# A nanobody against a zinicin-like metallopeptidase

Target, a zinicin-like metallopeptidase from Actinomycetes: MWSRELANVDFLVEDVPPVPPRAETIPFSRLETEPGGRARIVVYRRPVEIRTKDTDETALLVHETVVEEVANLLGLEPESVDPES

Starting nanobody (VHH), the binder: QVQLVESGGGLVQAGASLRLSCAASGSISSRNIGLGGWYRQAPGKQRELVAAIRLLTGETNYADSVKGRFTISRDRAKNMVYLQMNSLKPEDTAVYYCNFEYYYYDEKQDSWGQGTQVTVSS

Predicted starting complex, target first:
């Protein structure tokens, strides 16, 4: 269904977020949107890895993070993007 | 600072059940909470782990003395952790403390509840 809606979305990984020195929270991801409908979902590696004890936990946290960004991009609830989340 | 509120303790007869609840205050995201758990301390003894649960996966760990009788569970949407204590024994008498290990920015931190008394009479 939504594979067409995501055709112009790139999924990328960066190591650390560009967080200002006074930031109170650390982001797990960002969404970049451009004219013409192009978008990027960037997941940050370090915030995810320090919160997880192994690769299974990392994969789950990455999945939840991506589902939430996709939901925000499409104006949907996360359950509509991935009912199993 | 995350504050924890425990409830559900009390005085019961041996063989009875109790259910402890622990709620994290504030607006901390569940993705920042790594581990929730219950510890207990009887008079004159060291505090010991009873049960722990990874909030993301639900993976559990139990002390040998409670396996098969106690069940830890969580509700990620509410940042709550529960301990179902069945087949209670006088040896389970203790103050029970909940603990959350969570991340503020890049640092792991702990919060502890004030404790709830569980007393099991024979």

The site on the target included helical residues from Pro47 to Glu68, together with loop residues around Arg22 to Phe28 and at Thr52 and Lys53. The binder approached it with all three CDR loops and framework Arg76. Residues are numbered sequentially along each chain, not by an antibody scheme, and every mutation is in the binder. All structures and outcomes here were computed, and none was checked by experiment.

## CDR1 and CDR2 at the helical face

The first design, Arg54 to Tyr with Thr57 to His, was expected to weaken binding greatly relative to the start. Binder Arg54 had lain against target Lys53 and formed a salt bridge with target Glu57, which binder Thr57 also touched. The variant could not be placed reliably, so its contacts were unknown. Losing the charge pair may have contributed, and the starting design was kept.

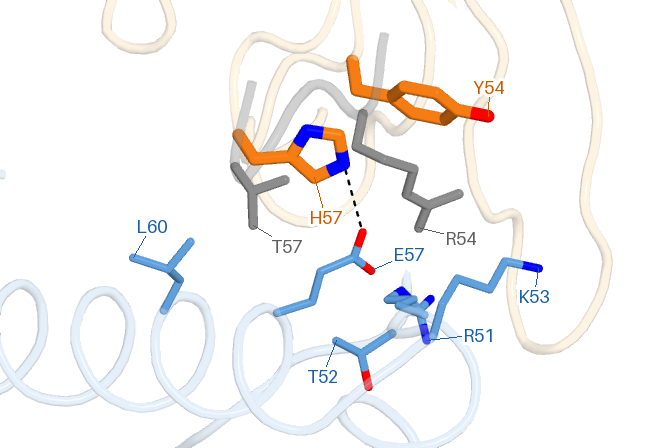
Arg54 to Tyr and Thr57 to His near target Lys53, Glu57 and Leu60, with old side chains gray, new ones orange and target residues blue. These views use one predicted model apiece and draw its polar contacts as dashes; the description keeps to bonds found in a majority of the models.

The next mutations, Arg31 to Lys and Leu56 to Phe, gave a tighter predicted hold on the target. Lys31 kept arginine's salt bridge to target Glu68 and its contacts with Phe28 and Leu61, and lay along Glu64 and Thr65, though without the hydrogen bond to Thr65. Phe56 stayed against target Glu57 and Leu61 and exchanged Leu60 for Thr52. Its broad ring may have filled that surface better, but neither mutation was tried alone. This became the best design so far.

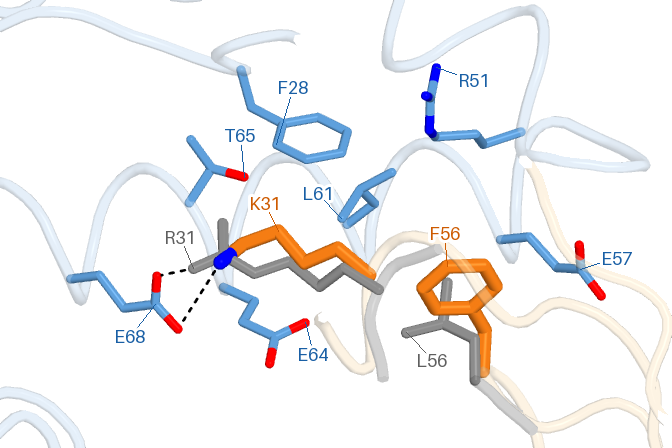
Arg31 to Lys and Leu56 to Phe, with target Phe28, Glu57, Leu61, Glu64, Thr65 and Glu68.

## Around target Arg51

In a word, the prediction for Asn32 to Asp with Tyr105 to Gln was "better". Asp32 turned a hydrogen bond with target Arg51 into a salt bridge, a natural match for that positive side chain. Gln105 kept tyrosine's contact and hydrogen bond with target Arg22, but gave up those with Pro21, Ala23, Ile26 and Arg51. Binder Asp106 now reached target Ile26. The new charge pair plausibly outweighed the losses, and both mutations were carried forward.

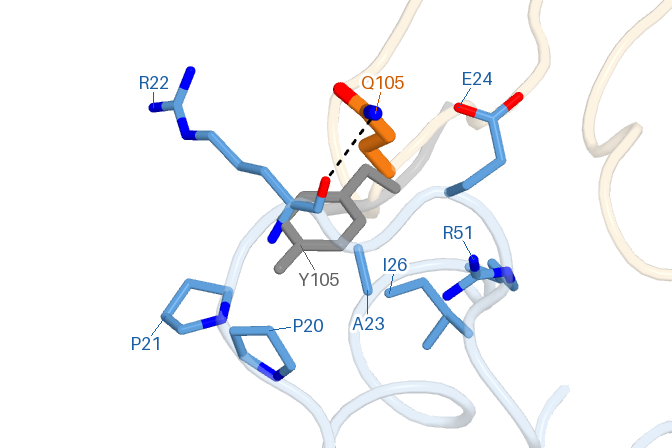
Tyr105 to Gln beside the target loop from Pro20 to Ile26, and Arg51.

The Phe56 to Tyr and Tyr103 to Asn substitutions sharply reduced predicted affinity. Tyr56 touched target Leu60 in place of Thr52. Asn103 still hydrogen-bonded to the backbone of target Ile50 but no longer rested against that residue, and binder Tyr104 lost its hydrogen bond to target Glu24. A small polar side chain probably covered the hydrophobic isoleucine poorly. Neither mutation was kept.

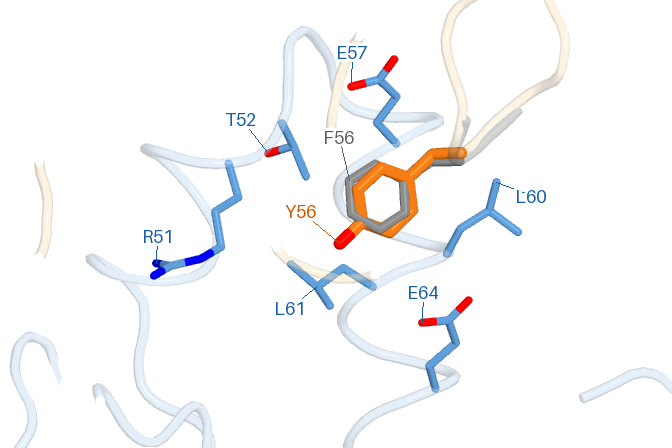
Phe56 to Tyr among target Arg51, Thr52, Glu57, Leu60 and Leu61.

## The rim near target Lys53

Together, Gly34 to Ser, Leu55 to Met and Glu59 to Gln were expected to improve binding. Ser34 grazed target Arg51, where glycine had made no lasting contact, and position 55 made none before or after. Gln59 gave up a salt bridge with target Lys53 and only brushed it. Nearby, binder Phe56 gained contact with target Arg51, and binder Thr57 with target Asp56. The mutated residues' own contacts did not explain the gain, which may have come from the loops settling differently. This became the best design so far.

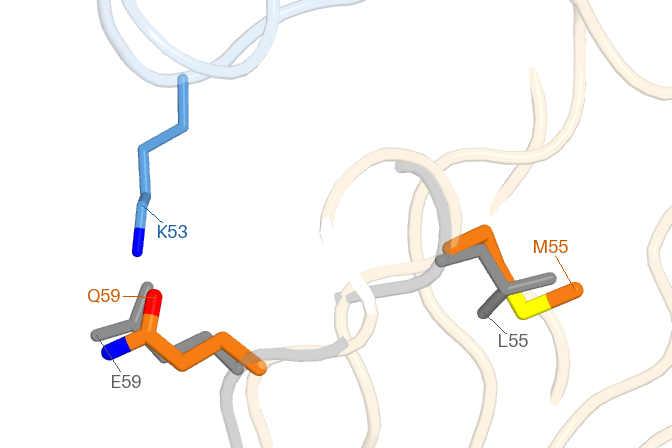
Glu59 to Gln and Leu55 to Met, shown with target Lys53.

## The helical face and the Arg22 loop

With Phe56 to Leu, Tyr104 to Arg and Gln105 to Tyr, the modelled hold was much looser than in the best design so far. Leu56 retained target Glu57 and Leu61 but lost Arg51 and Thr52. Tyr104 had touched and hydrogen-bonded to target Glu24, whereas Arg104 found no stable partner despite its complementary charge. Tyr105 spread over target Arg22 to Glu24 without glutamine's hydrogen bond. Any of these losses could have mattered, and the design was dropped.

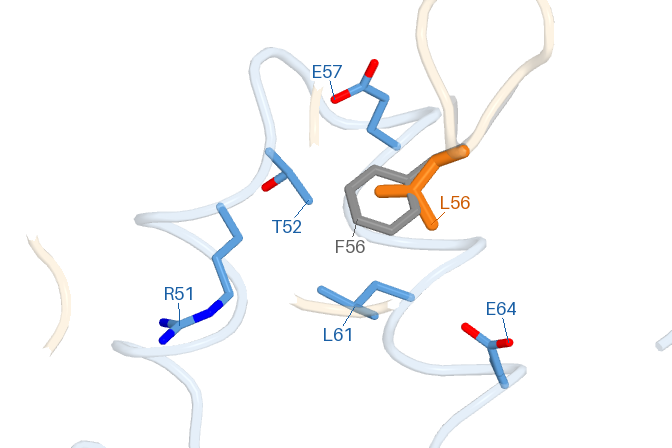
Phe56 to Leu with target Arg51, Thr52, Glu57 and Leu61.

For Lys31 to Gln with Phe56 to Ala, the computed verdict was "much worse". Neutral Gln31 hydrogen-bonded to target Glu64 but lost the salt bridge to Glu68. Ala56 gave up all of the ring's contacts and merely skimmed target Leu60. The design thus lacked both a charge pair and a bulky hydrophobic anchor, and it was set aside.

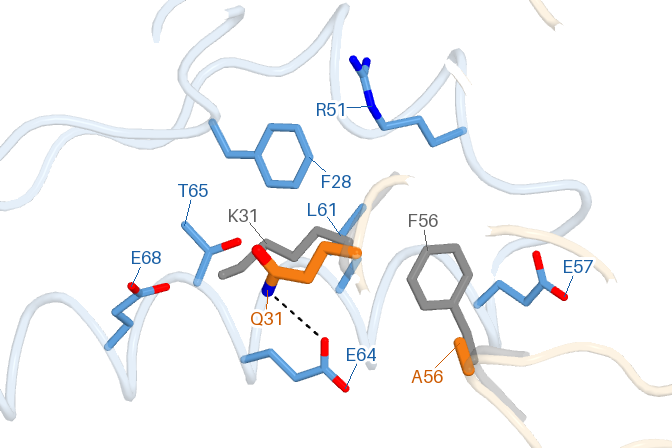
Lys31 to Gln and Phe56 to Ala, with target Phe28, Arg51, Glu57, Leu61, Glu64 and Glu68.

The Tyr103 to His and Asp106 to Met substitutions lowered predicted affinity. His103 reproduced tyrosine's contacts with target Ile50 and Arg51, including the backbone hydrogen bond. Met106 added contact with target Pro21, Arg46 and Pro47, but could not replace aspartate's salt bridge to Arg51. Binder Phe56 also lost touch with that arginine. Wider nonpolar contact apparently did not make up for these losses, and the pair was not kept.

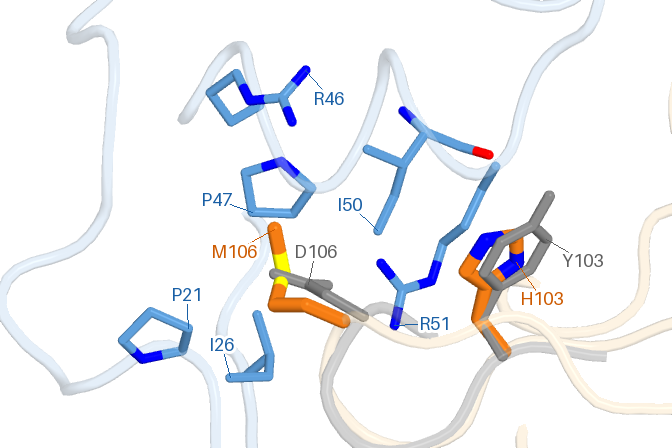
Asp106 to Met and Tyr103 to His, with target Pro21, Ile26, Arg46, Pro47, Ile50 and Arg51.

Phe56 to Tyr with Gln105 to Tyr was expected to weaken binding considerably. Tyr56 touched the same target residues as phenylalanine, so its contacts revealed no penalty. Tyr105 left target Arg22 and hydrogen-bonded to the backbone of Pro21 and Ala23, while binder Tyr104 lost target Glu24 and binder Asp106 lost target Ile26. The larger side chain may have unsettled its CDR3 neighbours. The best design so far stood.

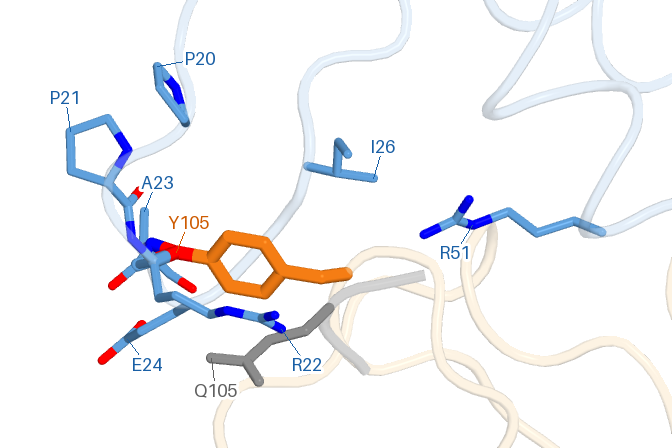
Gln105 to Tyr against target Pro21, Arg22, Ala23, Glu24 and Ile26.

## CDR2 and its neighbours around target Glu57

Changing Arg54 to Tyr and Phe56 to Tyr loosened the predicted hold. Tyr54 still lay against target Lys53 and removed the closeness of two positive charges there, but it sacrificed the salt bridge to target Glu57. Tyr56 again matched phenylalanine's contacts. The lost bridge, or the cost of tucking a hydroxyl into the interface, could account for the result. The design was dropped.

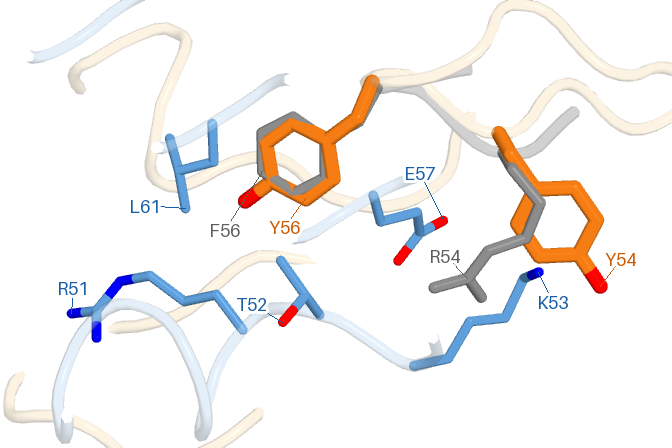
Phe56 to Tyr and Arg54 to Tyr, with target Arg51, Thr52, Lys53, Glu57 and Leu61.

Phe56 to Thr with Tyr103 to Phe was best summed up as "far worse" in the prediction. The short Thr56 touched target Glu57, Leu60 and Leu61 but no longer reached Arg51 or Thr52. Phe103 stayed against target Ile50 and Arg51 but, lacking a hydroxyl, lost the hydrogen bond to the Ile50 backbone. Both losses were plausible causes, and neither mutation was retained.

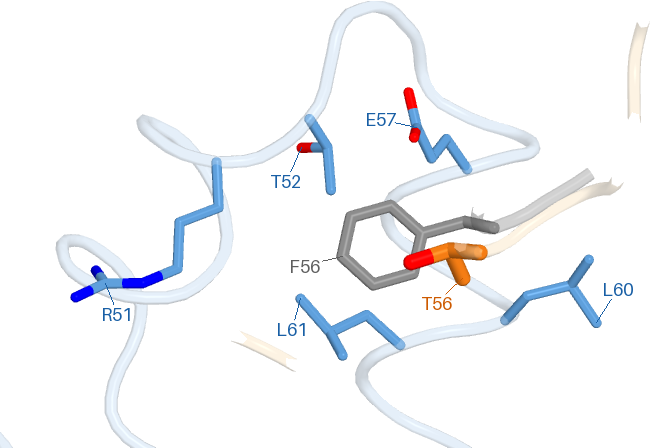
Phe56 to Thr with target Arg51, Thr52, Glu57, Leu60 and Leu61.

The Phe56 to Asn, Tyr103 to Phe and Asp106 to Leu substitutions greatly reduced modelled affinity. Asn56 hydrogen-bonded to target Glu57 but abandoned the ring's other partners. Phe103 again lacked the bond to target Ile50, and Leu106 traded the salt bridge with target Arg51 for contact with Arg46 and Pro47. New hydrogen bonds from binder Arg54, Gln59 and Gln105 evidently did not compensate, so the design was discarded.

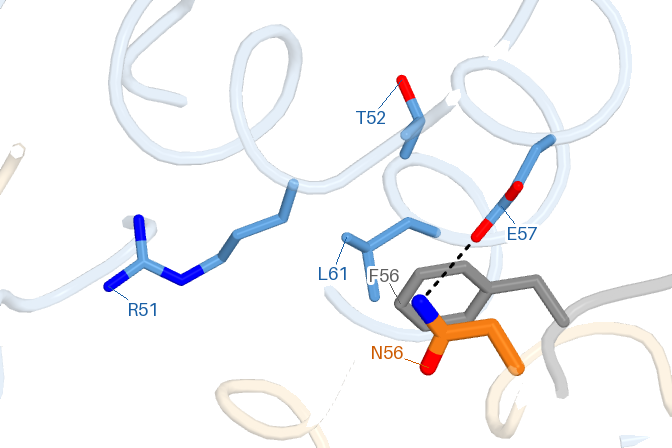
Phe56 to Asn with target Arg51, Thr52, Glu57 and Leu61.

## Across the three binder loops

Lys31 to Arg, Phe56 to Leu and Gln105 to Tyr, all returns to starting residues, were expected to weaken binding markedly. Arg31 kept target Phe28 and Leu61 but formed no salt bridge with Glu68, and Leu56 touched only target Leu61. Tyr105 moved from target Arg22 to Ala23, Glu24 and Ile26, while binder Tyr104 lost Glu24. With contacts lost in every loop, no single mutation could be blamed, and none was kept.

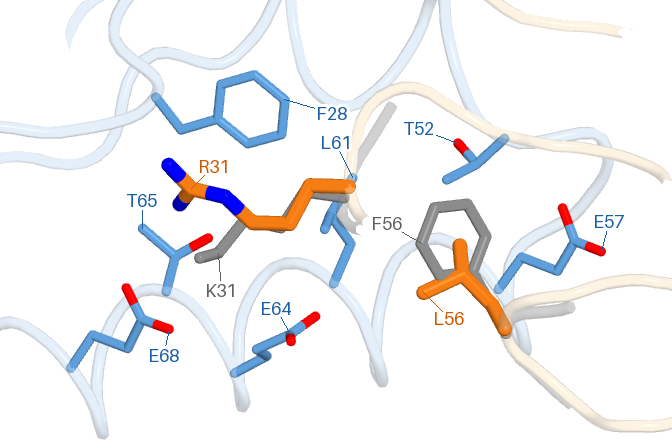
Lys31 to Arg and Phe56 to Leu, with target Phe28, Thr52, Glu57, Leu61 and Glu68.

The combination of Lys31 to Arg, Phe56 to Tyr and Gln105 to Tyr gave a much looser computed hold. Arg31 hydrogen-bonded to target Thr65 but again missed Glu68, although it had reached that residue in the starting design. Tyr56 preserved the ring contacts. Tyr105 lay against target Glu24 and Ile26, which binder Tyr104 and Asp106 respectively lost, suggesting competition for the same surface. The best design so far was unchanged.

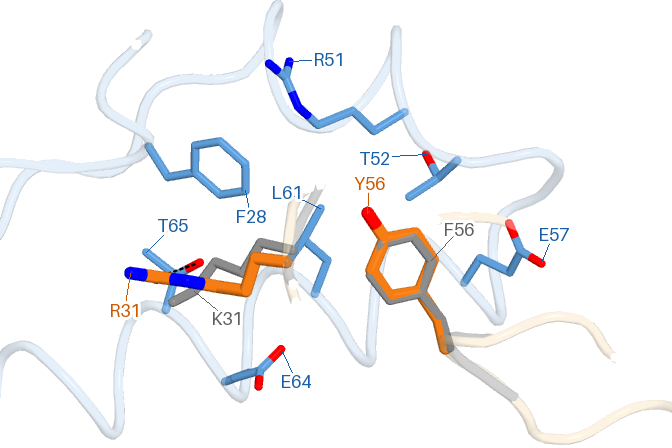
Lys31 to Arg and Phe56 to Tyr, with target Phe28, Arg51, Glu57, Leu61, Glu64 and Thr65.

For Thr57 to Ser with Gln105 to Tyr, the one-word prediction was "worse". Thr57 had rested against target Asp56, Glu57 and Leu60, whereas serine, a methyl group smaller, only grazed the last two. Tyr105 exchanged target Arg22 for hydrogen bonds to Pro21, Ala23 and Arg51, and its binder neighbours again lost target Glu24 and Ile26. Poorer packing in either loop may have been responsible, and the design was dropped.

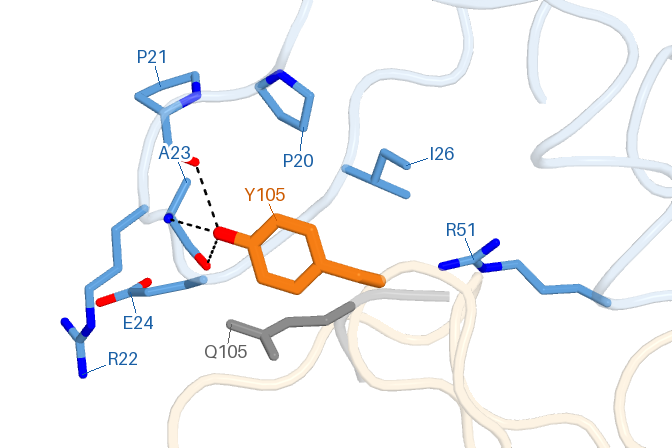
Gln105 to Tyr with target Pro21, Arg22, Ala23, Glu24, Ile26 and Arg51.

The Arg54 to Gly and Tyr103 to Met substitutions severely reduced predicted affinity. No dependable bound arrangement emerged, so new contacts could not be read. Glycine could not supply arginine's salt bridge to target Glu57, and methionine had no hydroxyl to offer the target Ile50 backbone, which may together explain the result. The pair was not kept.

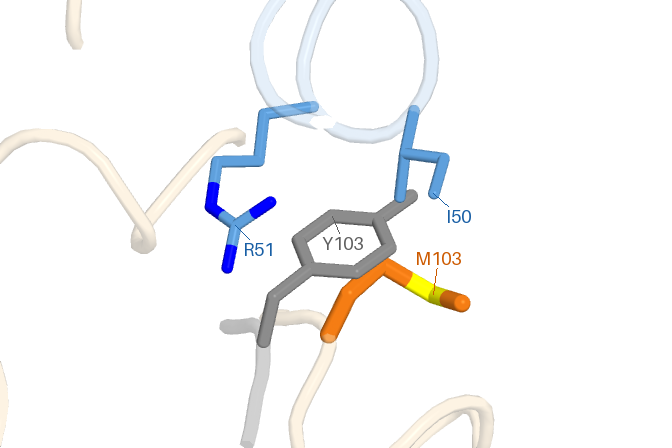
Tyr103 to Met, laid onto the earlier design's pose, beside target Ile50 and Arg51.

## The resulting complex

The best design overall carried Arg31 to Lys, Asn32 to Asp, Gly34 to Ser, Leu55 to Met, Leu56 to Phe, Glu59 to Gln and Tyr105 to Gln. It was predicted to bind far better than the start, and its interface was modelled with confidence.

Final nanobody: QVQLVESGGGLVQAGASLRLSCAASGSISSKDISLGGWYRQAPGKQRELVAAIRMFTGQTNYADSVKGRFTISRDRAKNMVYLQMNSLKPEDTAVYYCNFEYYYQDEKQDSWGQGTQVTVSS

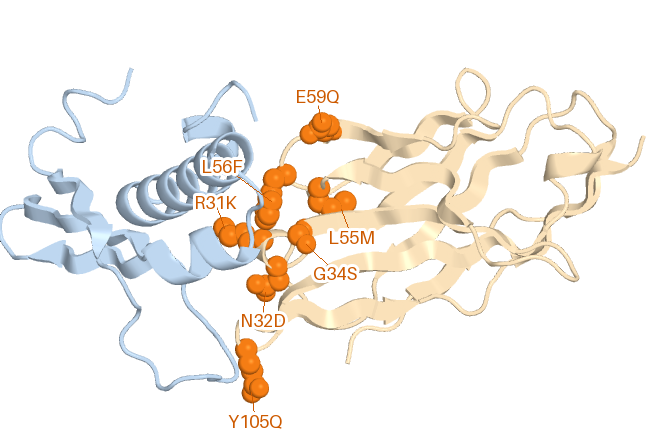
The whole final complex, with the target pale blue, the binder pale orange and side chains that differ from the start as orange spheres.

## What the target wants from a binder

The predictions favored charges matched to each part of the site. Binder Lys31, Arg54 and Arg76 paired with target Glu68, Glu57 and Glu64, respectively. Binder Asp32 and Asp106 paired with target Arg51, and binder Glu107 with target Arg22. Arg76 and Glu107 were never varied, and the salt bridge from binder position 59 appeared dispensable.

Between those charges, the models favored Phe56 spanning target Arg51, Thr52, Glu57 and Leu61, with Thr57 beside it. In CDR3 they favored Tyr103 covering target Ile50 and bonding to its backbone, Tyr104 on target Glu24, and the slimmer Gln105 at target Arg22.

Because mutations always came in groups, these preferences remained inferences. The predictions argued against replacing Phe56 with a smaller residue or tyrosine, removing the charge at binder positions 31, 54 or 106, replacing Tyr103, or crowding CDR3 with tyrosine at position 105.